# Designing a nanobody against Diflavin flavoprotein A 1

## How the starting design sits

The target is Diflavin flavoprotein A 1 from Planctomycetota, and the sequence used here may be a single domain of it. The binder is a nanobody. Every structure below, and every gain, loss or absence of change, is a computed estimate and not a measurement.

Target sequence: MSDGNGTFRDAIAAVLGRTPSGLYILVAGDGDGEQTGMLASWVQQASFDPPAVTVAVNKSRYLNDWLGKSPQVVLNLLGESQKQFLGHFGRGFEPGEAAFDGIATTQATNGLPALTDALGYLEGNVTGQVDAGDHMVYVVEITAAGHGEALSSERPWVHIRKNGFSY

Starting binder sequence: QVQLQESGGGLVQAGGSLRLSCAASAAIDDLWAVGWYRQAPGKERAAAAAAVGEGYTYAADSVKGRFTISRDNAKNTVYLQMNSLKPEDTAVYYCAAKYSYDSDYRYWGQGTQVTVSS

A model of the two together, with the target as the first chain:
């Protein structure tokens, strides 16, 4: 990875890699009937009033263009038993691909699919964004939630990386 | 930047088998996903199979049970074992890779032709 004097970056990478995050499936639409889901780990609570989170999205993702057109999202919290979603959503989808085929969903009140097998889900709207470099950080105001059966009984997925400059 | 090189394509009779290889210029355990897309004549390119994350795999419904993807980290190579081939599997097969689950596939090989005769 680093081939030069990378002691500074190595020290940062070690600490960032041990910083735990959850895992979510971020669901969004293009405002014209297309919908997709992606695996996301950089989701953090940001406010109690209004309830809000941040979500970091790599600038290379077409989802950034979709969020500019339609700010509604669903965030599905994954538990430790949800490994099938890592393969399915971690593969990634091109625009127009059917991201939810074979996946049990319910319709959230904002019209987007929510995953019935998730621990729970949050509905929200993007209300702001900050350019963080190679990622855009969105502020999402939360407007509704749904509970999965295992919300209080299953451990949420805790994602720890080997290196804070990789996923 | 990673460079990807496919090999193993060719002509095969229906019912036969081929194994495609995708050699990567960087360690494949640093890549989040390495997969195979295929483009049949007159069709859009579509995902066929992928190795994702730590031991997860994807296979399109049209190839489930017939195609198996595997990794060899020591050789920096991903394999696609294709069994029970059908004429509709005829396509150019592309290896593609990404470093991140939240990014697009950015790295693509040149493609290898698979032709399945009836």
């Amino acid at each position: 990875m680093s081939d030069g004097n990378g002691t500074f970056r190595d020290a940062i990478a070690a600490v960032l890699g041990r910083t735990p995050s959850g895992l979510y499936i971020l669901v969004a639409g293009d405002g014209d009937g297309e919908q997709t889901g992606m695996l996301a780990s950089w989701v953090q609570q940001a406010s109690f009033d209004p309830p809000a989170v941040t979500v970091a999205v790599n600038k290379s993702r077409y989802l950034n263009d979709w969020l500019g057109k339609s700010p509604q999202v669903v965030l599905n919290l994954l538990g430790e038993s949800q490994k099938q979603f890592l393969g399915h959503f971690g593969r990634g989808f091109e625009p127009g691909e059917a991201a939810f085929d074979g996946i049990a969903t319910t319709q959230a009140t904002n019209g987007l699919p929510a995953l019935t097998d998730a621990l729970g889900y949050l509905e929200g709207n993007v209300t702001g964004q900050v350019d963080a470099g190679d990622h855009m950080v969105y502020v999402v105001e939360i407007t509704a939630a749904g509970h999965g059966e295992a919300l209080s009984s299953e451990r949420p997925w805790v994602h720890i990386r080997k290196n804070g400059f990789s996923y | 930047q990673v460079q990807l090189q496919e090999s193993g394509g060719g002509l095969v009779q229906a019912g036969g088998s081929l194994r495609l290889s995708c050699a990567a210029s960087a360690a494949i355990d640093d890549l989040w996903a390495v997969g195979w897309y295929r483009q049949a004549p007159g069709k859009e390119r579509a995902a066929a199979a992928a190795a994702v994350g730590e031991g997860y795999t994807y296979a399109a419904d049209s190839v489930k049970g017939r195609f198996t993807i595997s990794r060899d980290n020591a050789k920096n190579t991903v394999y696609l074992q294709m069994n029970s081939l059908k004429p509709e599997d005829t396509a150019v097969y592309y290896c593609a890779a990404k470093y991140s689950y939240d990014s697009d596939y950015r790295y693509w090989g040149q493609g290898t032709q698979v032709t399945v005769s009836s």

Residues are numbered sequentially along each chain, not by an antibody scheme. In the starting model, CDR1 contributes W32, which packs on the target's L39 and G90. CDR2 lies along the target's helical segment from K83 to R91, through V52, Y56 and Y58. CDR3 reaches furthest: K98 and Y105 hydrogen-bond to the backbone near R91, Y101 and D102 work around S41, H135 and Y167, and D104 forms a salt bridge with R61.

## The CDR3 tip and the CDR2 face

The first candidate carries the mutations S100H and S103E, both in CDR3. Assuming the binder acquires them, the complex with the target is predicted to be much more stable. In the starting design, S100 packs on the target's Y167; H100 covers both S166 and Y167. At position 103, serine and glutamate alike make only slight contact with N58, S60 and R61. A plausible reason for the gain is that E103 brings negative charge near the positive R61, although the pair was not separated. Both mutations enter the parent sequence.

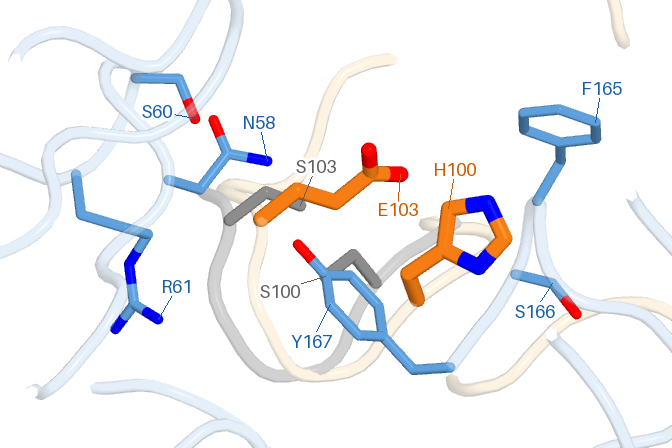
S100H and S103E near the target's N58, S60, R61, S166 and Y167, with the old side chains in gray, the new ones in orange and the target's residues in blue. Here and below, any dashes link polar atoms that lie close in one sampled model; only those that persist from model to model count as bonds in the text.

The next candidate combines Y56M in CDR2 with E103Q in CDR3. The calculations indicate that this pair strongly disfavors complex formation with the target. Y56 packs on the target's G87 and H88; M56 trades H88 for K83 and L86, so it loses little contact. Q103 still grazes N58 and R61 but no longer carries a charge, which may weaken its attraction to R61. The contacts do not explain so large a predicted drop, and the parent sequence stays as it was, with Y56 and E103.

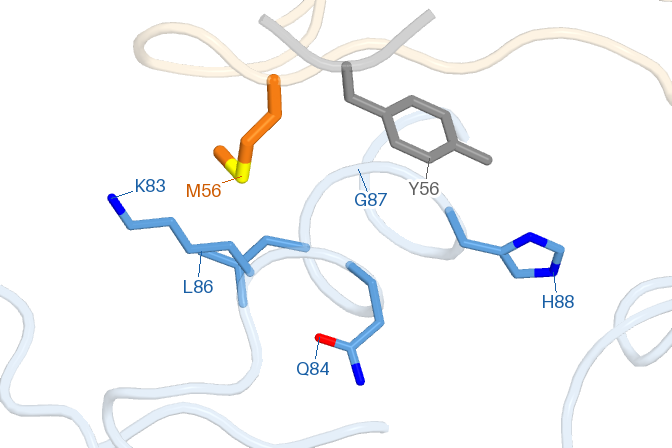
Y56M beside the target's K83, L86, G87 and H88.

## The base of CDR3 along G90 and R91

This candidate changes both ends of CDR3 with K98R and Y105K. Should these mutations be made, recognition of the target is predicted to improve. K98 hydrogen-bonds to the backbone of the target's G90 and R91. R98 keeps those bonds and also packs on the R91 side chain, despite lying close to the like-charged R61. Y105 gives up its hydrogen bond to the backbone of R91, and K105 makes no lasting contact in its place. The larger arginine's added packing probably outweighs that loss. Both mutations are carried forward.

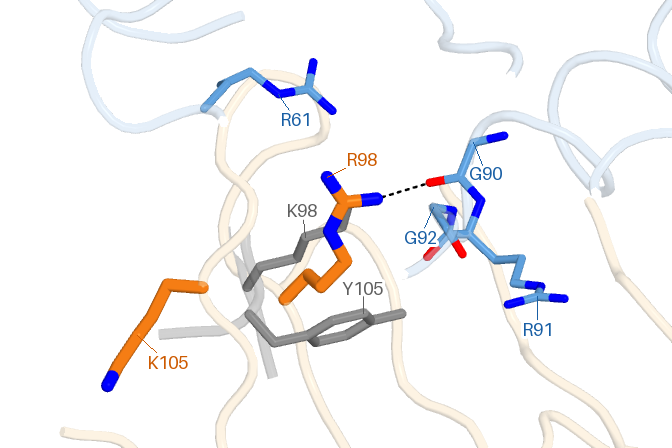
K98R and Y105K near the target's R61, G90, R91 and G92.

R98G now comes together with Y101D. If the two mutations are made, the binder is predicted to bind the target far worse. In the parent sequence, R98 holds the G90–R91 backbone, while Y101 packs on L39, S41 and Y167, hydrogen-bonds to S41, and bonds through its own backbone to R61. The model finds no reliable placement for the altered binder, so its new contacts cannot be described. Glycine has no side chain with which to replace what R98 does, which is a likely part of the problem. The parent sequence is unchanged.

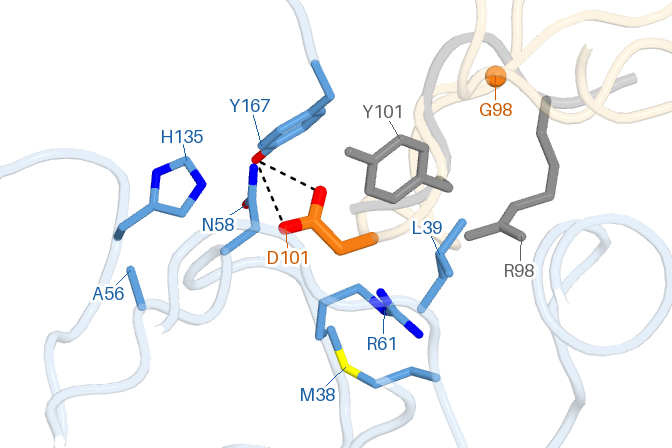
R98G and Y101D near the target's L39, N58, R61, H135 and Y167.

## The R61 contact and its surroundings

Here Y58P in CDR2 is paired with D104E in CDR3. If both are engineered into this binder, the target is expected to find it a much looser partner. Y58 packs on the target's H88 and R91 and hydrogen-bonds to R91; P58 touches only G87. E104 keeps the salt bridge with R61 and gains contact with S60, but it loses the hydrogen bond to the backbone of Y62 and comes close to the like-charged E94. The simplest inference is that proline lacks the aromatic ring and hydroxyl that Y58 uses, though D104E may also contribute. Neither mutation is kept.

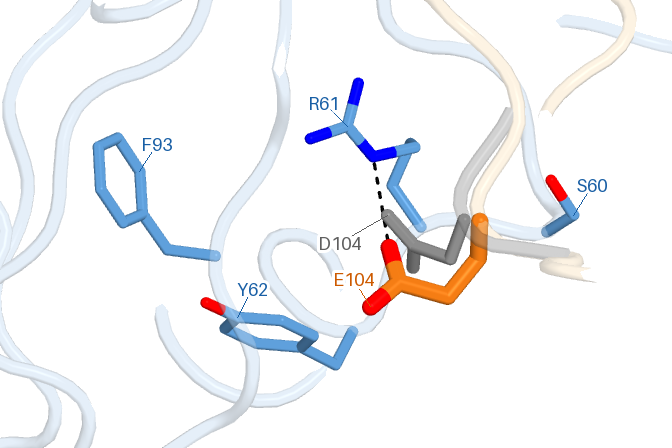
D104E near the target's S60, R61, Y62 and F93.

The next candidate carries E103Q and D104S, neighbors in CDR3. The sequence containing them is predicted to bind the target more loosely. Q103 actually gains contact, with packing and a hydrogen bond to R61 and a backbone bond to S60. S104, however, packs only on S60, whereas D104 forms a salt bridge with R61 and hydrogen-bonds to the backbone of Y62. R98 also loses its packing on R91 and its bond to G90. Loss of the negative charge at position 104 is the likeliest reason, and the parent sequence keeps E103 and D104.

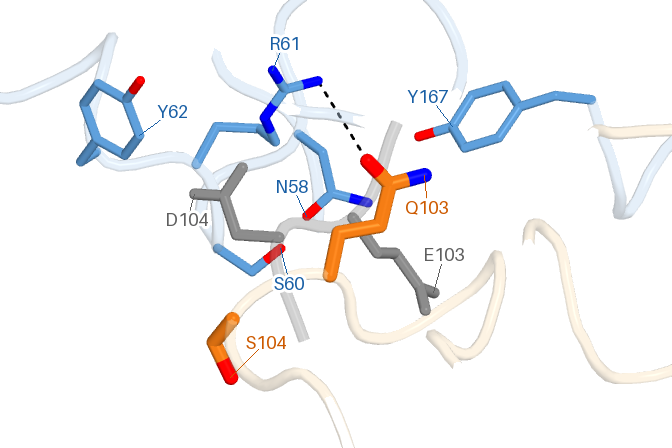
E103Q and D104S near the target's N58, S60, R61, Y62 and Y167.

## CDR1 and the center of CDR3

W32F in CDR1 is joined by H100S, which restores the starting residue at position 100. Assuming the binder acquires both, the complex is predicted to be more stable. F32 still packs on the target's L39 and G90 but lacks the hydrogen bond that W32 makes to the backbone of G90. S100 only brushes Y167, where H100 packs on it. Elsewhere, D102 gains a hydrogen bond to N58 and packing on H135. Those gains may offset the local losses, but the contacts do not settle the matter. Both mutations join the parent sequence.

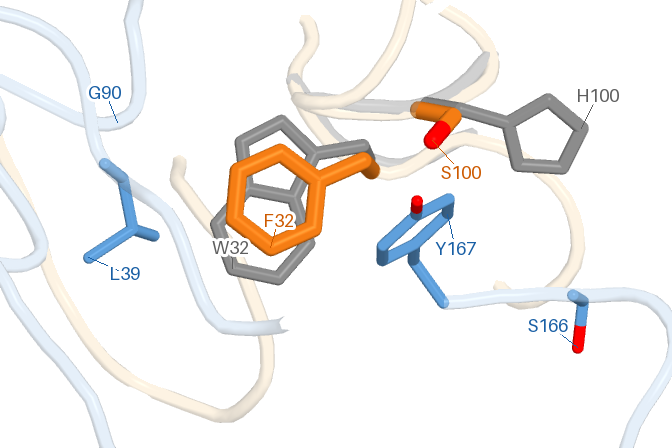
W32F and H100S near the target's L39, G90, S166 and Y167.

Two CDR3 mutations follow, Y101F and E103Y. The calculations indicate that together they strongly disfavor complex formation. F101 still packs on the target's L39 and Y167 and keeps its backbone bond to R61, but it loses the hydrogen bonds that Y101 makes to S41 and H159. Y103 packs on S60 and gives up the light contact with N58 and R61. The missing hydroxyl at position 101 probably matters, though the change at 103 prevents a clean assignment. The parent sequence retains Y101 and E103.

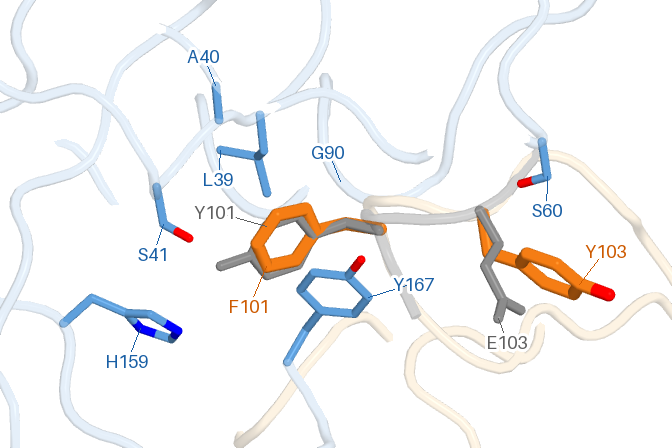
Y101F and E103Y near the target's L39, S41, S60, H159 and Y167.

This candidate pairs F32I with D104T. Should the mutations be made, recognition of the target is predicted to deteriorate sharply. F32 packs on L39 and G90, and D104 holds R61 through a salt bridge while bonding to the backbone of Y62. No trustworthy arrangement emerges for the mutated binder, so the replacement contacts remain unknown. Threonine is uncharged and cannot form the salt bridge, which offers a partial explanation. Both mutations are set aside.

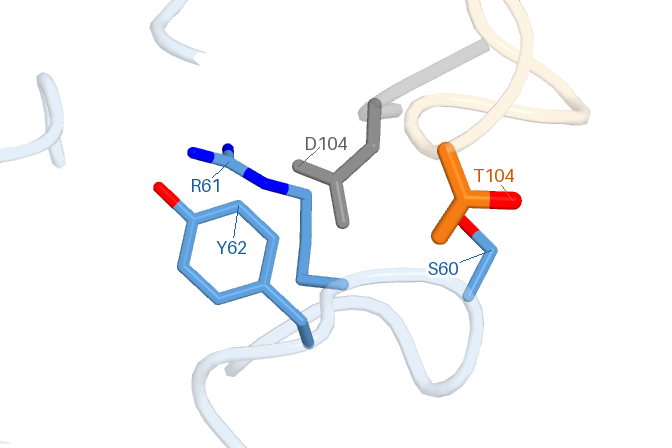
D104T near the target's S60, R61 and Y62.

## CDR2 on K83 and L86, with its CDR3 neighbors

Y56D and Y101K are introduced together. If they are made, the binder is predicted to bind the target worse. Y56 now packs on the target's K83, L86 and W157; D56 forms a salt bridge with K83 and still packs on L86, but leaves W157. K101 keeps a hydrogen bond to S41 and loses the one to H159. D102 also loses its contacts with N58. The new salt bridge evidently does not compensate, perhaps because both mutations remove an aromatic ring. The parent sequence stands.

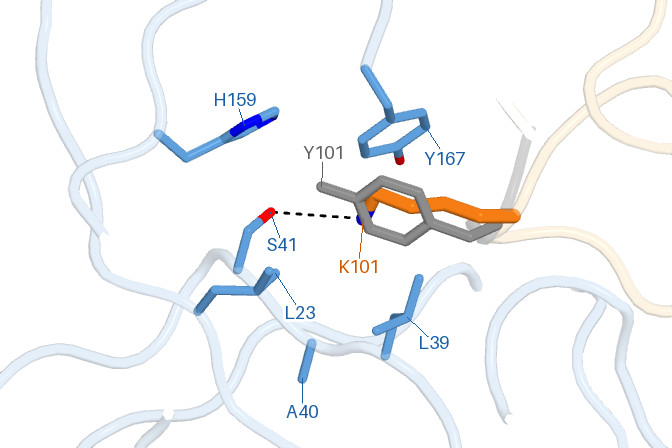
Y101K near the target's L39, S41, H159 and Y167.

V52W in CDR2 accompanies D104M in CDR3. If both are engineered into this binder, the target is expected to find it a far looser partner. V52 packs on the target's G87, G90 and R91, and D104 makes its usual salt bridge with R61. The computed complex is too uncertain to show what W52 and M104 touch. Methionine carries no charge to pair with R61, and tryptophan may also be too bulky for the space valine fills. Neither mutation is retained.

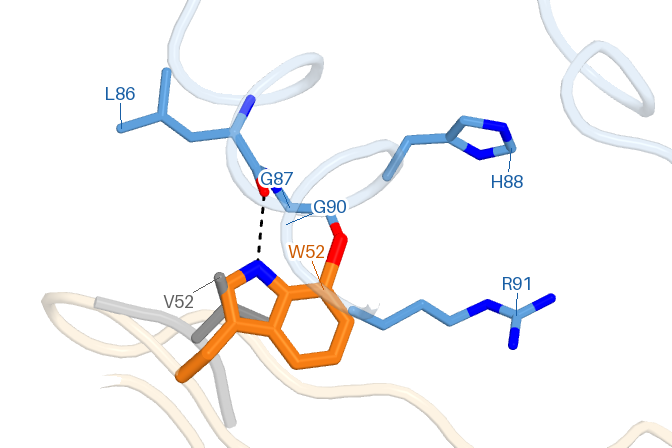
V52W near the target's L86, G87, H88, G90 and R91.

Next, tryptophan is placed at two positions, by Y56W and D104W. The sequence containing both is predicted to bind the target much more loosely. W56 keeps L86 but exchanges K83 and W157 for L39 and H159. W104 packs on R61 and Y62 and hydrogen-bonds to the backbone of S60, yet the salt bridge is gone. Y101 meanwhile loses its packing on L39 and its hydrogen bond to S41. Contact without charge at position 104 seems a poor substitute, although W56 may share the blame. The parent sequence is untouched.

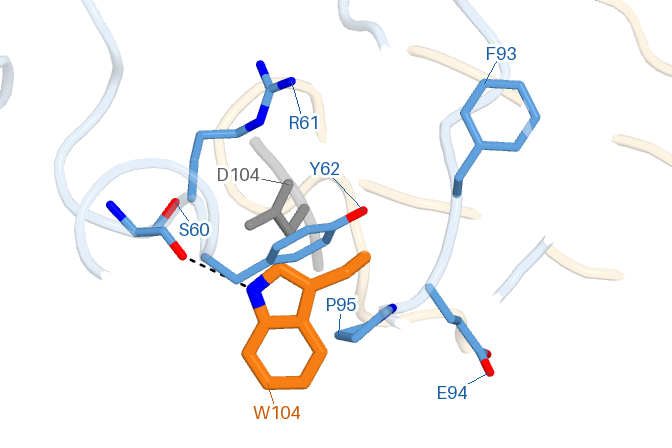
D104W near the target's S60, R61, Y62, F93 and E94.

## The edges of CDR3 and its center

T57I in CDR2 is combined with R98L in CDR3. Assuming the binder acquires both, the complex is predicted to be less stable. Position 57 hardly matters to the contacts, since threonine and isoleucine each graze only G87. R98 hydrogen-bonds to the backbone of G90 and R91 and packs on R91, while L98 just skims those two residues. Leucine's side chain is nonpolar and cannot make the hydrogen bonds, a likely cause of the loss. R98 and T57 remain.

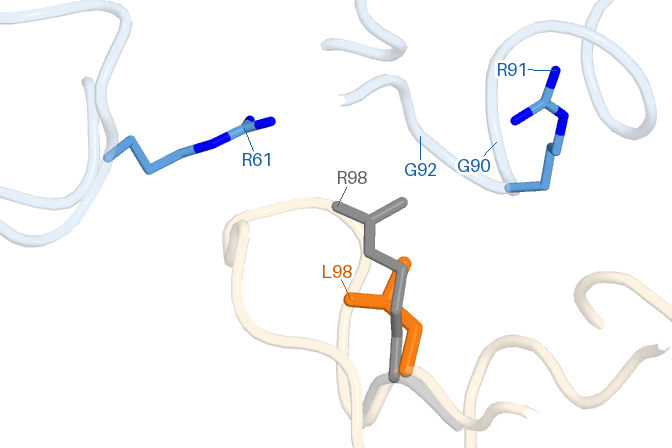
R98L near the target's R61, G90, R91 and G92.

Y56I is paired with R106G, at the far end of CDR3. The calculations indicate that these mutations strongly disfavor complex formation. I56 still packs on K83 and L86 but loses W157. R106 forms a salt bridge with the target's E94 and hydrogen-bonds to the backbone of R91 and G92; G106 makes no lasting contact. Losing the charged side chain at position 106 is a probable contributor, but the two effects cannot be separated. The parent sequence keeps Y56 and R106.

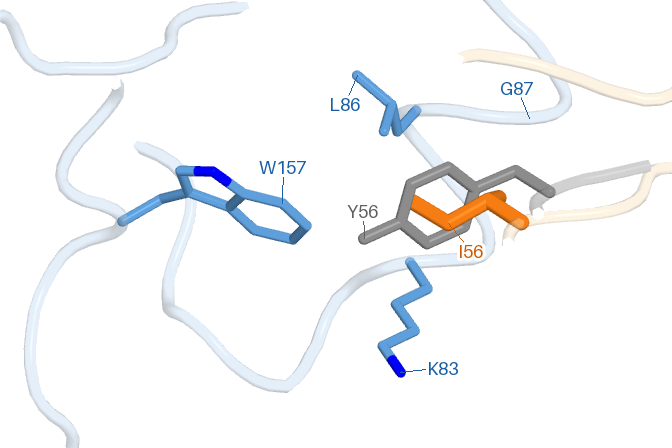
Y56I near the target's K83, L86, G87 and W157.

F32L and D102S form the next candidate. Should they be made, recognition of the target is predicted to deteriorate badly. L32 only skims G90 and no longer packs on L39. D102 hydrogen-bonds to N58, H135 and Y167; S102 keeps the bond to N58 and packing on Y167, but loses H135 entirely. Y101 also drops its hydrogen bond to H159. The smaller, uncharged serine probably cannot span the same set of partners. Neither mutation is adopted.

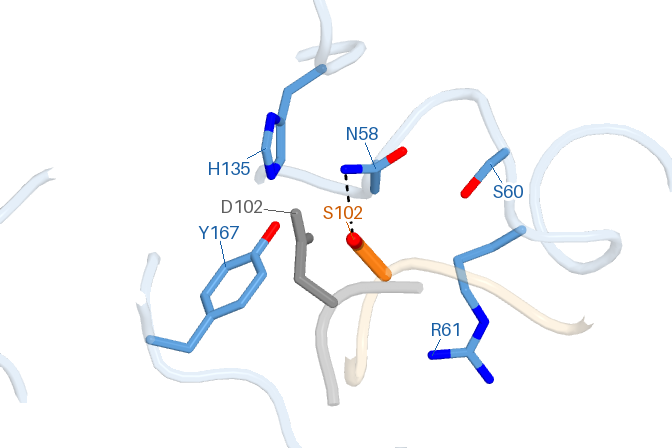
D102S near the target's N58, S60, H135 and Y167.

## The complete interface

The best design is therefore the parent sequence that emerged from W32F with H100S. It differs from the starting design by W32F, K98R, S103E and Y105K, with S100 back in place, and it is predicted to bind far better than the start.

Final binder sequence: QVQLQESGGGLVQAGGSLRLSCAASAAIDDLFAVGWYRQAPGKERAAAAAAVGEGYTYAADSVKGRFTISRDNAKNTVYLQMNSLKPEDTAVYYCAARYSYDEDKRYWGQGTQVTVSS

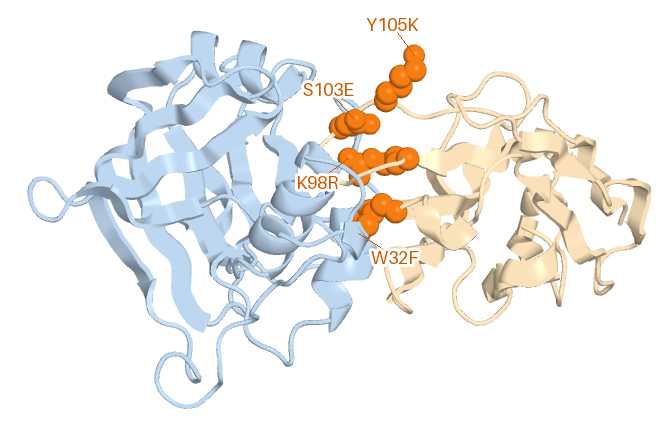
The whole final complex, with the target in pale blue, the binder in pale orange, and the side chains that differ from the start as orange spheres.

## What this target wants from a binder

The predictions favor a binder that places an acid opposite the target's R61. D104 fills that role, and every replacement tried (E, S, T, M and W) accompanies a predicted loss, even glutamate, which keeps the salt bridge. A second acid at position 103 also appears useful, but it was never tested alone.

Around G90 and R91, position 98 favors a long, positively charged side chain, with arginine preferred to lysine in a paired change; glycine and leucine fare worse. R106 appears valuable for its salt bridge with E94. Position 105 seems to tolerate lysine without any contact.

Tyrosine is favored at 56 and 101, where it combines an aromatic ring with a hydroxyl, and Y58 probably serves similarly beside R91. Position 32 favors an aromatic residue over isoleucine or leucine, V52 is best left small, and D102 suits the polar pocket of N58, H135 and Y167. Position 100 remains unresolved, since both histidine and serine appear in improved pairs.

What to avoid is trading these charged or aromatic side chains for small or greasy ones, or assuming that added contact makes up for a lost salt bridge. Because every candidate carries two mutations, these remain predicted tendencies, not isolated effects.